Redesigning a minibinder for an SseB N-terminal domain protein

Let us begin with the surface our binder covers. It is made largely of loops and strand segments, where a nonpolar patch rich in leucine and proline lies beside a long, acidic loop. It belongs to an SseB protein N-terminal domain-containing protein from Desulfuromonadaceae.

Here is the target: MSQLDQALEACLQDPTKQEDYYRLILNSDFYIPLQEDDSETPMKERDEVLPLIVQNEEKPYLLLFDSEERLNEWAKQPTHFAILTGLAAADLSPPALHWAVNLGGKFVKEFVPDEIAHLKELATEEEPSD

And here is the starting minibinder, 86 residues long: SNYKIIQMKLDVEIDGKKYLILAYAVGDEVSLLKMSLKGKKRPEVEEVAERLIEILKEFVETDEEELVKEAEINGRKVRVRARKRQ

Folding the sequences together gives this model.
């Protein structure tokens, strides 16, 4: 059971811990699966890579896993990925994008666009003045 | 009542530099991924993004599976190849 699983379970039992969960998300590293293509260039050598976006019920989902093992369990095979913090993932997310964190596991968390917007707001409130 | 999501893969060239951009349309809205997944900022893409979105909104309404367009946007030479994905 990961730190994110424990934090999610805690905030489901105690709503006052929801902000702690969101801050943990922002500061955590996520493994994000990449789209495969026909390029002969190895993925590690490319300057530009695209995330896999899964469509579900007319909604686009970015997939975030808190470990390579969880990503591979979901994908059923070794899969290329990028590693981003939750902050970086929020920064790249346009308004209509959803997240699915740890999809296929017991502690899956879906973020709707309004939640992702809230993550972005939390990040700006925490940035210290230089 | 049922809105289809149209994913689009864009090969964009701005002043000779090449970018790969993922876009999708949900209803009337078109969105672009704002940065490289390798953490690189793409200020050139951000500078032309509004015009790219306008081009893609028109493209989404066509039956064409591919669009190639050249334009001058904010003083930059831009070439776009957009392809719809199922």
């Amino acid at each position: 059971m990961s730190q994110l699983d424990q934090a999610l379970e805690a905030c489901l039992q105690d709503p006052t811990k929801q902000e702690d969960y969101y801050r943990l998300i922002l500061n955590s590293d996520f493994y994000i699966p990449l789209q495969e293509d026909d390029s002969e260039t190895p993925m590690k050598e490319r300057d530009e890579v695209l995330p896999l976006i899964v469509q579900n019920e007319e909604k686009p989902y970015l997939l975030l896993f808190d470990s390579e093992e969880r990503l591979n369990e979901w994908a059923k095979q070794p899969t290329h990925f990028a590693i981003l913090t939750g902050l970086a993932a929020a920064d790249l997310s346009p308004p209509a994008l959803h997240w699915a964190v740890n999809l296929g596991g017991k502690f899956v968390k879906e973020f709707v666009p309004d939640e992702i917007a809230h993550l972005k707001e939390l990040a700006t409130e925490e940035e210290p003045s230089d | 009542s049922n809105y289809k999501i149209i994913q689009m893969k864009l090969d964009v060239e701005i002043d000779g530099k090449k970018y790969l951009i993922l876009a999708y349309a949900v209803g009337d809205e078109v969105s672009l991924l704002k940065m490289s997944l390798k953490g690189k900022k793409r200020p050139e893409v951000e500078e032309v993004a509004e015009r790219l979105i306008e081009i893609l909104k028109e493209f989404v309404e066509t039956d064409e599976e591919e669009l190639v367009k050249e334009a001058e946007i904010n003083g930059r030479k831009v070439r776009v190849r957009a392809r719809k994905r199922q």

Every structure and binding effect we discuss is computed, not measured. Each variant is built on the best design so far, which we call the parent.

Variant 1. We start with Met35→Tyr, in a binder loop where methionine rests against target Leu92. What this mutation produces is essentially unaltered predicted binding, so the parent stays. The tyrosine keeps the Leu92 contact and also reaches target Asp91. There seems to be room for a ring here, but little reward for it.

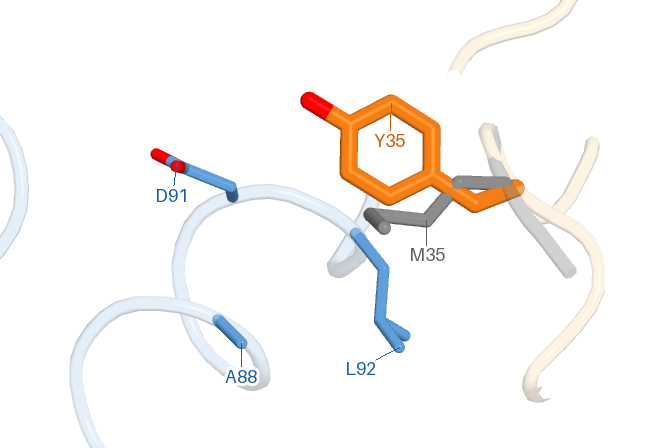
Met35→Tyr, with the old side chain in gray, the new one in orange, and target Ala88, Asp91 and Leu92 in blue. Only one of the repeated predictions is pictured each time, with dashes for its possible hydrogen bonds; some don't hold up in repeat predictions, and the text doesn't count them.

Variant 2. Tyr3→Asn and Ile5→Val alter the binder's opening loop. The backbone of Tyr3 hydrogen-bonds to target Glu58, while Ile5 lies against target Gln55, Glu58, Lys59 and Pro60. With both in place, the binder is predicted to bind better, and this becomes the parent. Asn3 leans on Glu58, Val5 keeps the isoleucine's partners, and binder Ser36 gains a hydrogen bond to the backbone of target Asp47. Smaller side chains may settle more easily here, but we cannot divide the credit.

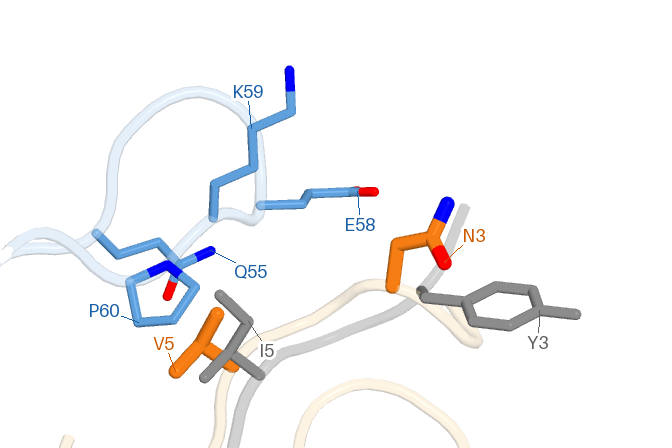
Tyr3→Asn and Ile5→Val beside target Gln55, Glu58, Lys59 and Pro60.

Variant 3. Tyr19→Asn and Ile21→Glu fall in the binder's second strand, where the old residues only graze target Glu48 and Leu50, respectively. The consequence is that predicted binding worsens greatly, and we keep the parent. No reliable bound arrangement emerges, so contacts cannot explain this. Perhaps these large side chains support the binder's own fold, which small or charged replacements would do poorly.

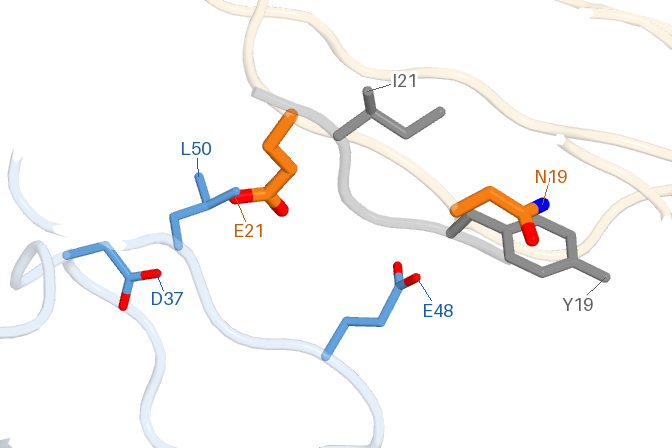
Tyr19→Asn and Ile21→Glu with target Asp37, Glu48 and Leu50.

Variant 4. Leu37→Lys changes a binder loop residue that sits against target Val49, Leu50 and Pro51. For this mutation, computed binding is much stronger, and we carry it forward. The lysine hydrogen-bonds to the backbone of target Met43 and Arg46 and lies along Asp47 and Val49, while its own backbone bonds to Asp47. Binder Met35 gains contact with target Ile32 and a backbone pairing with Val49, although binder Ser36 and Lys38 give up some contacts. Lysine probably suits this spot because its long carbon chain can pack while its amine reaches exposed carbonyl oxygens in the acidic loop.

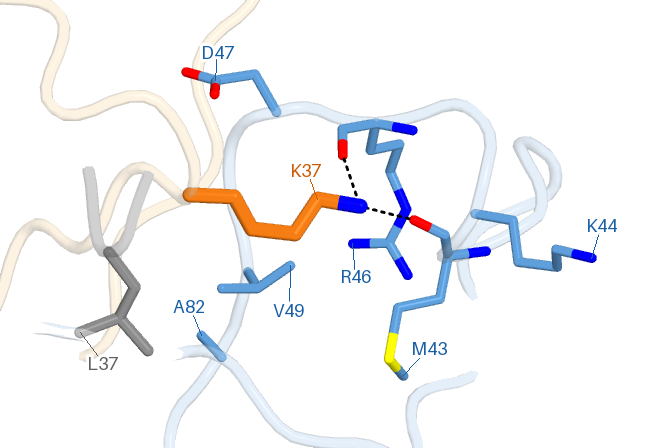
Leu37→Lys, with the old binder laid onto the new pose, among target Met43, Arg46, Asp47 and Val49.

Variant 5. Gln7→Glu and Arg83→Ser affect the binder's first and fifth strands. Gln7 hydrogen-bonds to target Gln35 and the backbone of Ile53, and Arg83 forms a salt bridge with target Asp38. What the pair does to modelled binding is weaken it sharply, so neither is kept. Glu7 holds Gln35 but loses Ile53, and Ser83 makes no lasting contact. Adding a negative charge and removing a positive one probably both sit badly with so acidic a surface.

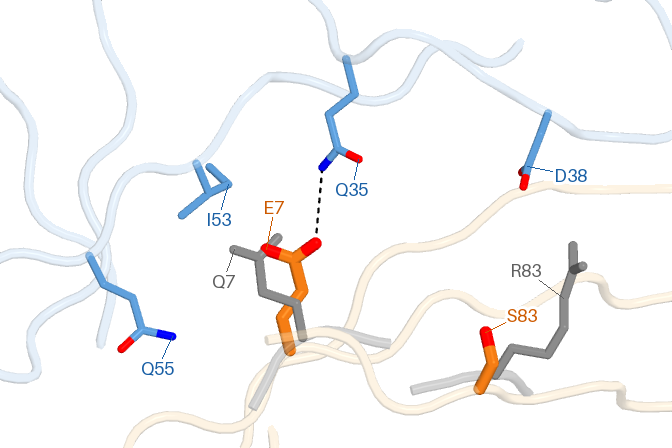
Gln7→Glu and Arg83→Ser with target Gln35, Asp38, Ile53 and Gln55.

Variant 6. Now take Leu22→Tyr with Lys37→Asn. Leu22, in the binder's second strand, touches target Pro51, and Lys37 holds the target backbone at Met43, Arg46 and Asp47. These substitutions greatly reduce predicted affinity, and the parent stands. There is no trustworthy complex to inspect. Asparagine may be too short to do the lysine's job, or tyrosine too bulky for the leucine's place.

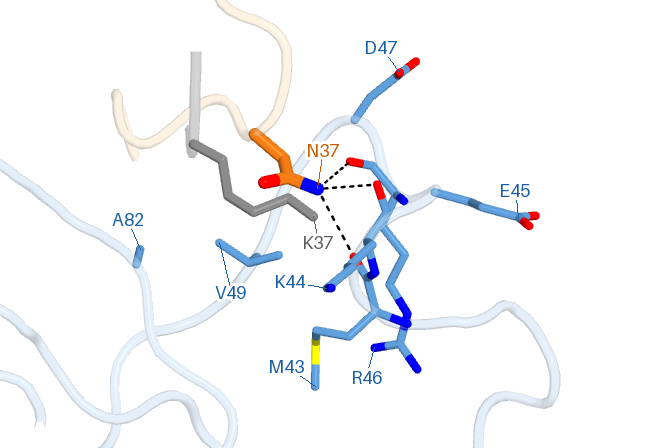
Lys37→Asn amid target Met43, Arg46, Asp47 and Val49.

Variant 7. Tyr24→Trp comes with Lys37→Tyr. On the binder's second strand, Tyr24 covers target Pro60, Pro94 and Leu97, while Lys37 grips the acidic loop. What these mutations produce is far weaker predicted binding, and both are dropped. The binder's placement is uncertain, so we can only suppose that the rings crowd the interface or that the lysine's amine is missed.

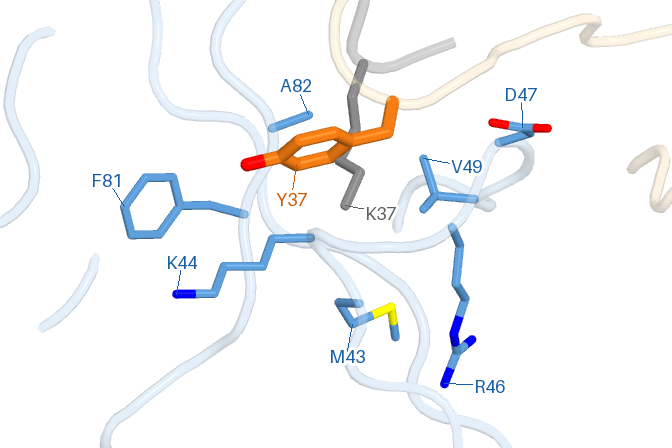
Lys37→Tyr with target Met43, Arg46, Asp47, Val49 and Phe81.

Variant 8. Lys4→Arg changes a binder loop residue that brushes target Glu58, and Leu22→Tyr replaces the leucine on target Pro51. With these in place, the binder is expected to bind far worse, so the parent remains. Again no dependable pose appears. Since lysine to arginine preserves the charge at a marginal contact, suspicion falls on the tyrosine, though it is not tested alone.

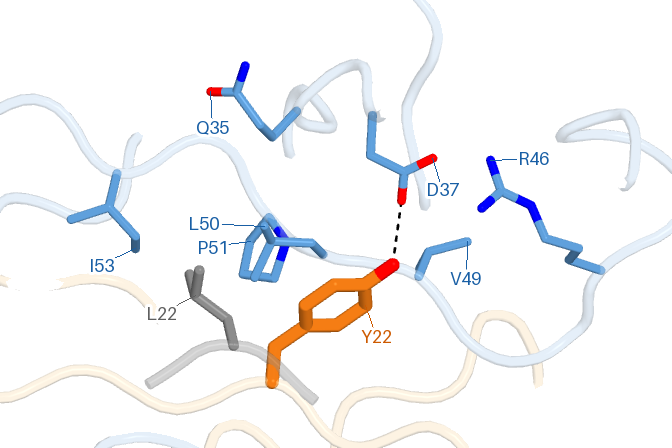
Leu22→Tyr near target Val49, Leu50, Pro51 and Ile53.

Variant 9. Val26→Phe is paired with Arg83→Lys. Val26, in the binder's second strand, meets target Pro60, and Arg83 bridges to target Asp38. Here the computed consequence is that binding worsens considerably, and we keep neither. Lys83 preserves the salt bridge, but Phe26 lies on target Glu58 and Lys59 instead of Pro60, and binder Val5 loses touch with Glu58. The ring may be intruding on its neighbour, although lysine could also be an imperfect stand-in for arginine.

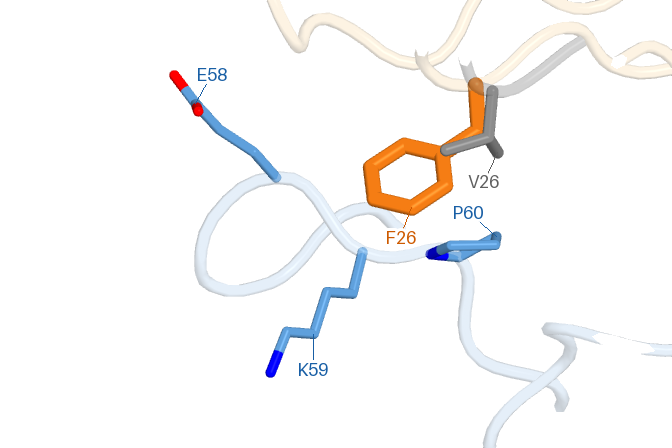
Val26→Phe beside target Glu58, Lys59 and Pro60.

Variant 10. Ser31→Glu and Leu32→Ile sit in the binder's third strand, where Ser31 contacts target Pro94 and Leu32 scarcely reaches it. For this pair, predicted binding is stronger, giving us a new parent. Glu31 stretches along target Pro94, Pro95 and Ala96 and hydrogen-bonds to the Ala96 backbone, while Ile32 stays marginal. Elsewhere, binder Leu20 and Arg83 gain packing against target Asp37 and Asp38, and binder Tyr24 leaves Pro94. Glutamate's reach and its ability to accept a backbone hydrogen bond offer a likely explanation, but Ile32 may contribute.

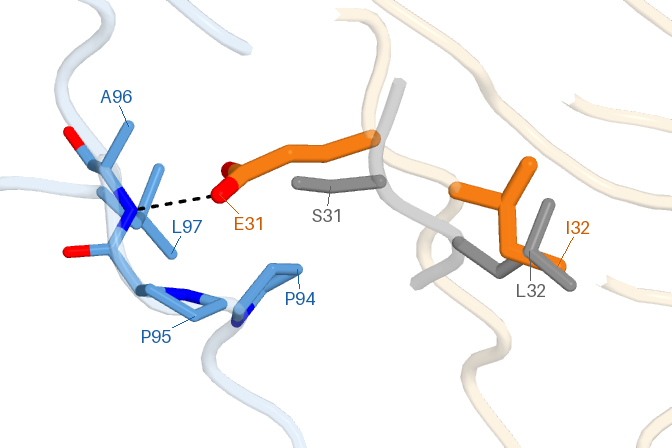
Ser31→Glu and Leu32→Ile along target Pro94, Pro95, Ala96 and Leu97.

Variant 11. Val5→Thr returns us to the binder's opening loop, where valine contacts target Gln55, Glu58, Lys59 and Pro60, and its backbone bonds to Gln55. What this does to predicted binding is leave it about as it is, and valine stays. Threonine retains only Glu58, binder Leu22 and Tyr24 lose some packing, and binder Val26 picks up target Ala96. The thinner contacts do not explain the steady result.

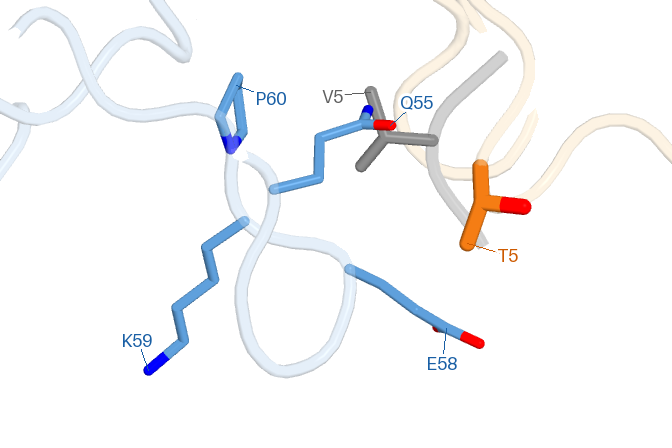
Val5→Thr with target Gln55, Glu58, Lys59 and Pro60.

Variant 12. Next come Tyr24→Phe and Lys38→Asn. Tyr24 rests on target Pro60 and Leu97, while loop residue Lys38 lies against target Asp47 and bonds to it through the backbone. The substitutions markedly reduce modelled affinity and are set aside. Phe24 keeps the tyrosine's partners and adds Pro94, but Asn38 disengages, and binder Ser36 and Lys37 lose hydrogen bonds to Asp47. A loosened loop looks the likelier cause, though the missing hydroxyl is not ruled out.

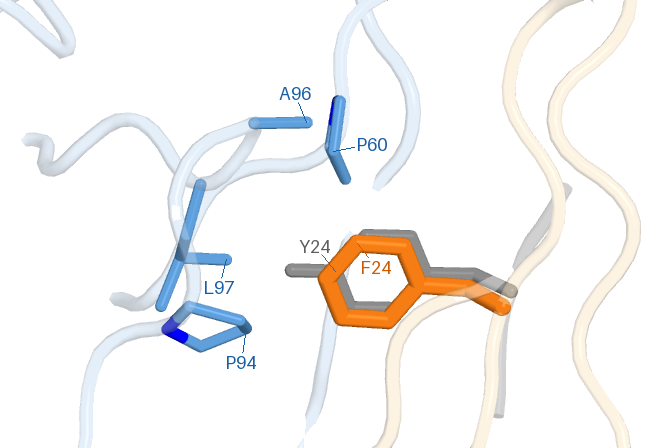
Tyr24→Phe among target Pro60, Pro94, Ala96 and Leu97.

Variant 13. Val5→Ile puts the starting residue back where valine meets target Gln55, Glu58, Lys59 and Pro60. What it produces is practically unchanged computed binding, so the parent keeps valine. Isoleucine makes the same contacts, although binder Tyr24 loses target Leu97. Position 5 appears tolerant, which hints that Asn3 mattered more in variant 2, albeit in a different background.

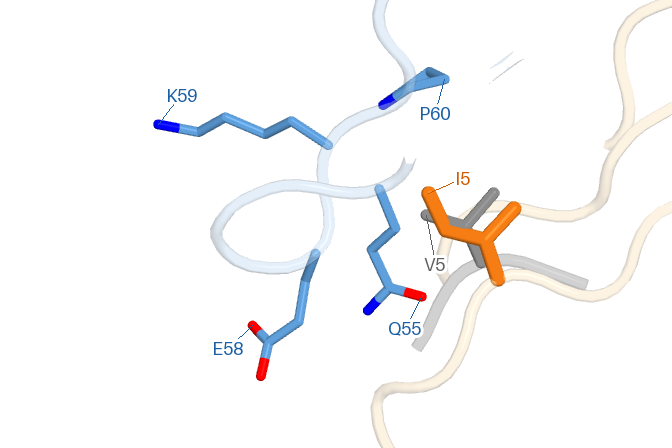
Val5→Ile next to target Gln55, Glu58, Lys59 and Pro60.

Variant 14. Lys9→Arg and Leu33→Gln change the binder's first and third strands. Lys9 bonds to the backbone of target Glu36 and touches Leu50, while Leu33 nestles among target Pro51, Leu92 and Pro94. With both in place, the binder is predicted to bind much worse, and we discard them. Arg9 finds no stable partner, and Gln33 keeps only Pro51. A polar amide probably suits this greasy patch poorly, and arginine's broader tip may not fit where lysine's does.

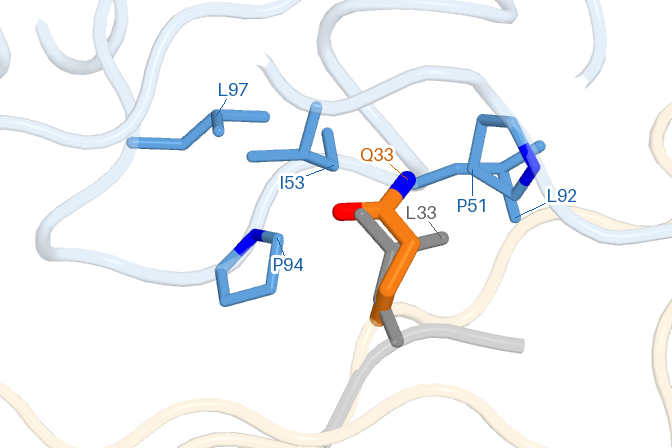
Leu33→Gln with target Pro51, Ile53, Leu92, Pro94 and Leu97.

Variant 15. Lys4→Asp and Glu31→Lys each reverse a binder charge. Lys4 now rests on target Glu58, and Glu31 runs along target Pro94 to Ala96. The predicted consequence is that binding worsens steeply, so the parent is unchanged. Asp4 merely skims target Gln55, and Lys31 hardly meets the prolines and loses the Ala96 bond. Lysine cannot accept a hydrogen bond as glutamate does, and Glu58 may repel aspartate, so either could be responsible.

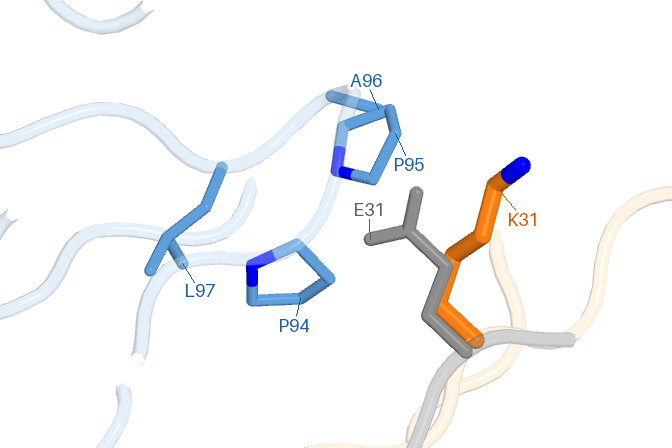
Glu31→Lys beside target Pro94, Pro95, Ala96 and Leu97.

Variant 16. Leu22→Tyr is combined with Lys38→Arg. In this parent, Leu22 contacts target Pro51 and Ile53, and Lys38 engages target Asp47. For this combination, expected binding is far lower, and neither mutation is retained. The binder cannot be placed with confidence. Tyr22 has now given this result with three different companions, which suggests, without proving, that its ring does not fit.

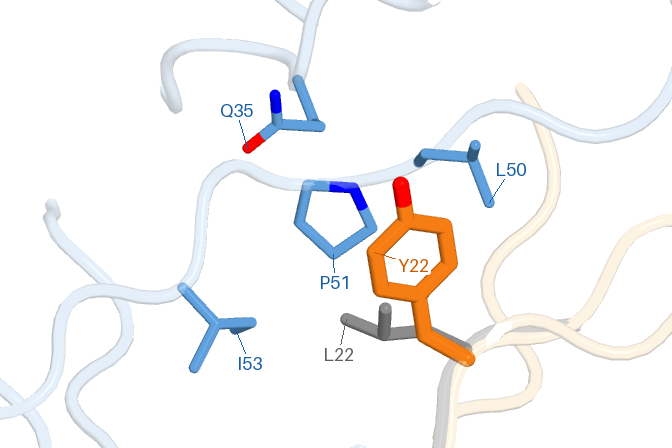
Leu22→Tyr with target Gln35, Leu50, Pro51 and Ile53.

Variant 17. Asp11→Leu changes a first-strand binder residue with no persistent target contact, and Ser36→Thr a loop residue that hydrogen-bonds to target Asp47. What they do to predicted binding is strengthen it, and both are kept. Thr36 preserves the bond and adds packing against Asp47, while Leu11 remains uninvolved with the target. Binder Asn3 gains a hydrogen bond to target Glu58, though binder Leu22, Met35 and Lys37 shed some contacts. The added methyl may improve the fit, or losing an aspartate may ease repulsion from the acidic target.

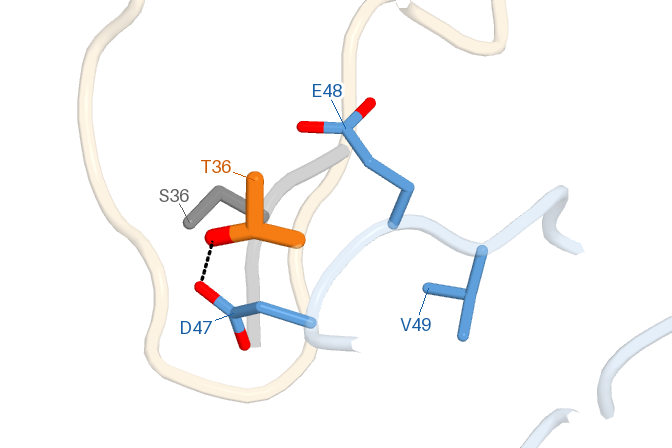
Ser36→Thr alongside target Asp47, Glu48 and Val49.

That makes variant 17 our best design, with a confidently modelled interface and far better predicted binding than the start. It carries Tyr3→Asn, Ile5→Val, Asp11→Leu, Ser31→Glu, Leu32→Ile, Ser36→Thr and Leu37→Lys.

Here is its sequence: SNNKVIQMKLLVEIDGKKYLILAYAVGDEVEILKMTKKGKKRPEVEEVAERLIEILKEFVETDEEELVKEAEINGRKVRVRARKRQ

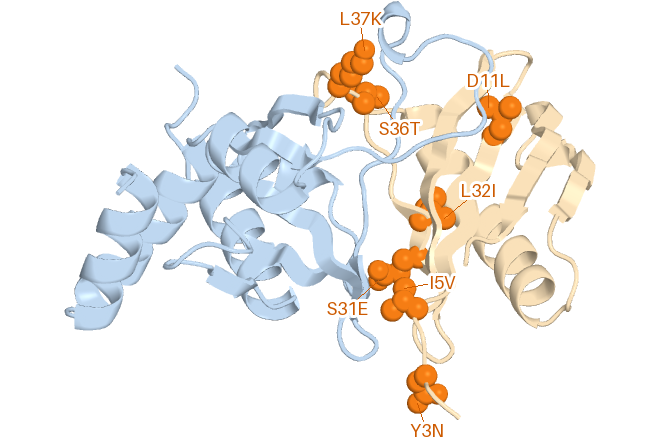
The whole final complex, with the target in pale blue, the binder in pale orange and side chains that differ from the start as orange spheres.

So what does this target want? At its acidic loop, the predictions favor lysine at binder position 37, the only gain traced to a single mutation, flanked by Thr36 and Lys38 holding target Asp47. Positive side chains surround them, with binder Lys34, Lys41, Arg42 and Arg83 all forming salt bridges. Across the nonpolar patch, they favor the packing of binder Leu20, Leu22, Tyr24, Val26, Leu33 and Met35. Around it, they favor hydrogen-bonding side chains: binder Gln7, Lys9 and Glu31 reach the target's backbone, and Asn3 reaches target Glu58. Binder position 5 accepts valine, isoleucine or threonine.

The cautions are less certain, because they come from paired mutations. The predictions favor a binder that avoids larger rings at positions 22, 24 and 26, a polar residue at 33, a negative charge at 4 or 7 and a positive one at 31, and that leaves Lys9, Lys37, Lys38 and Arg83 in place.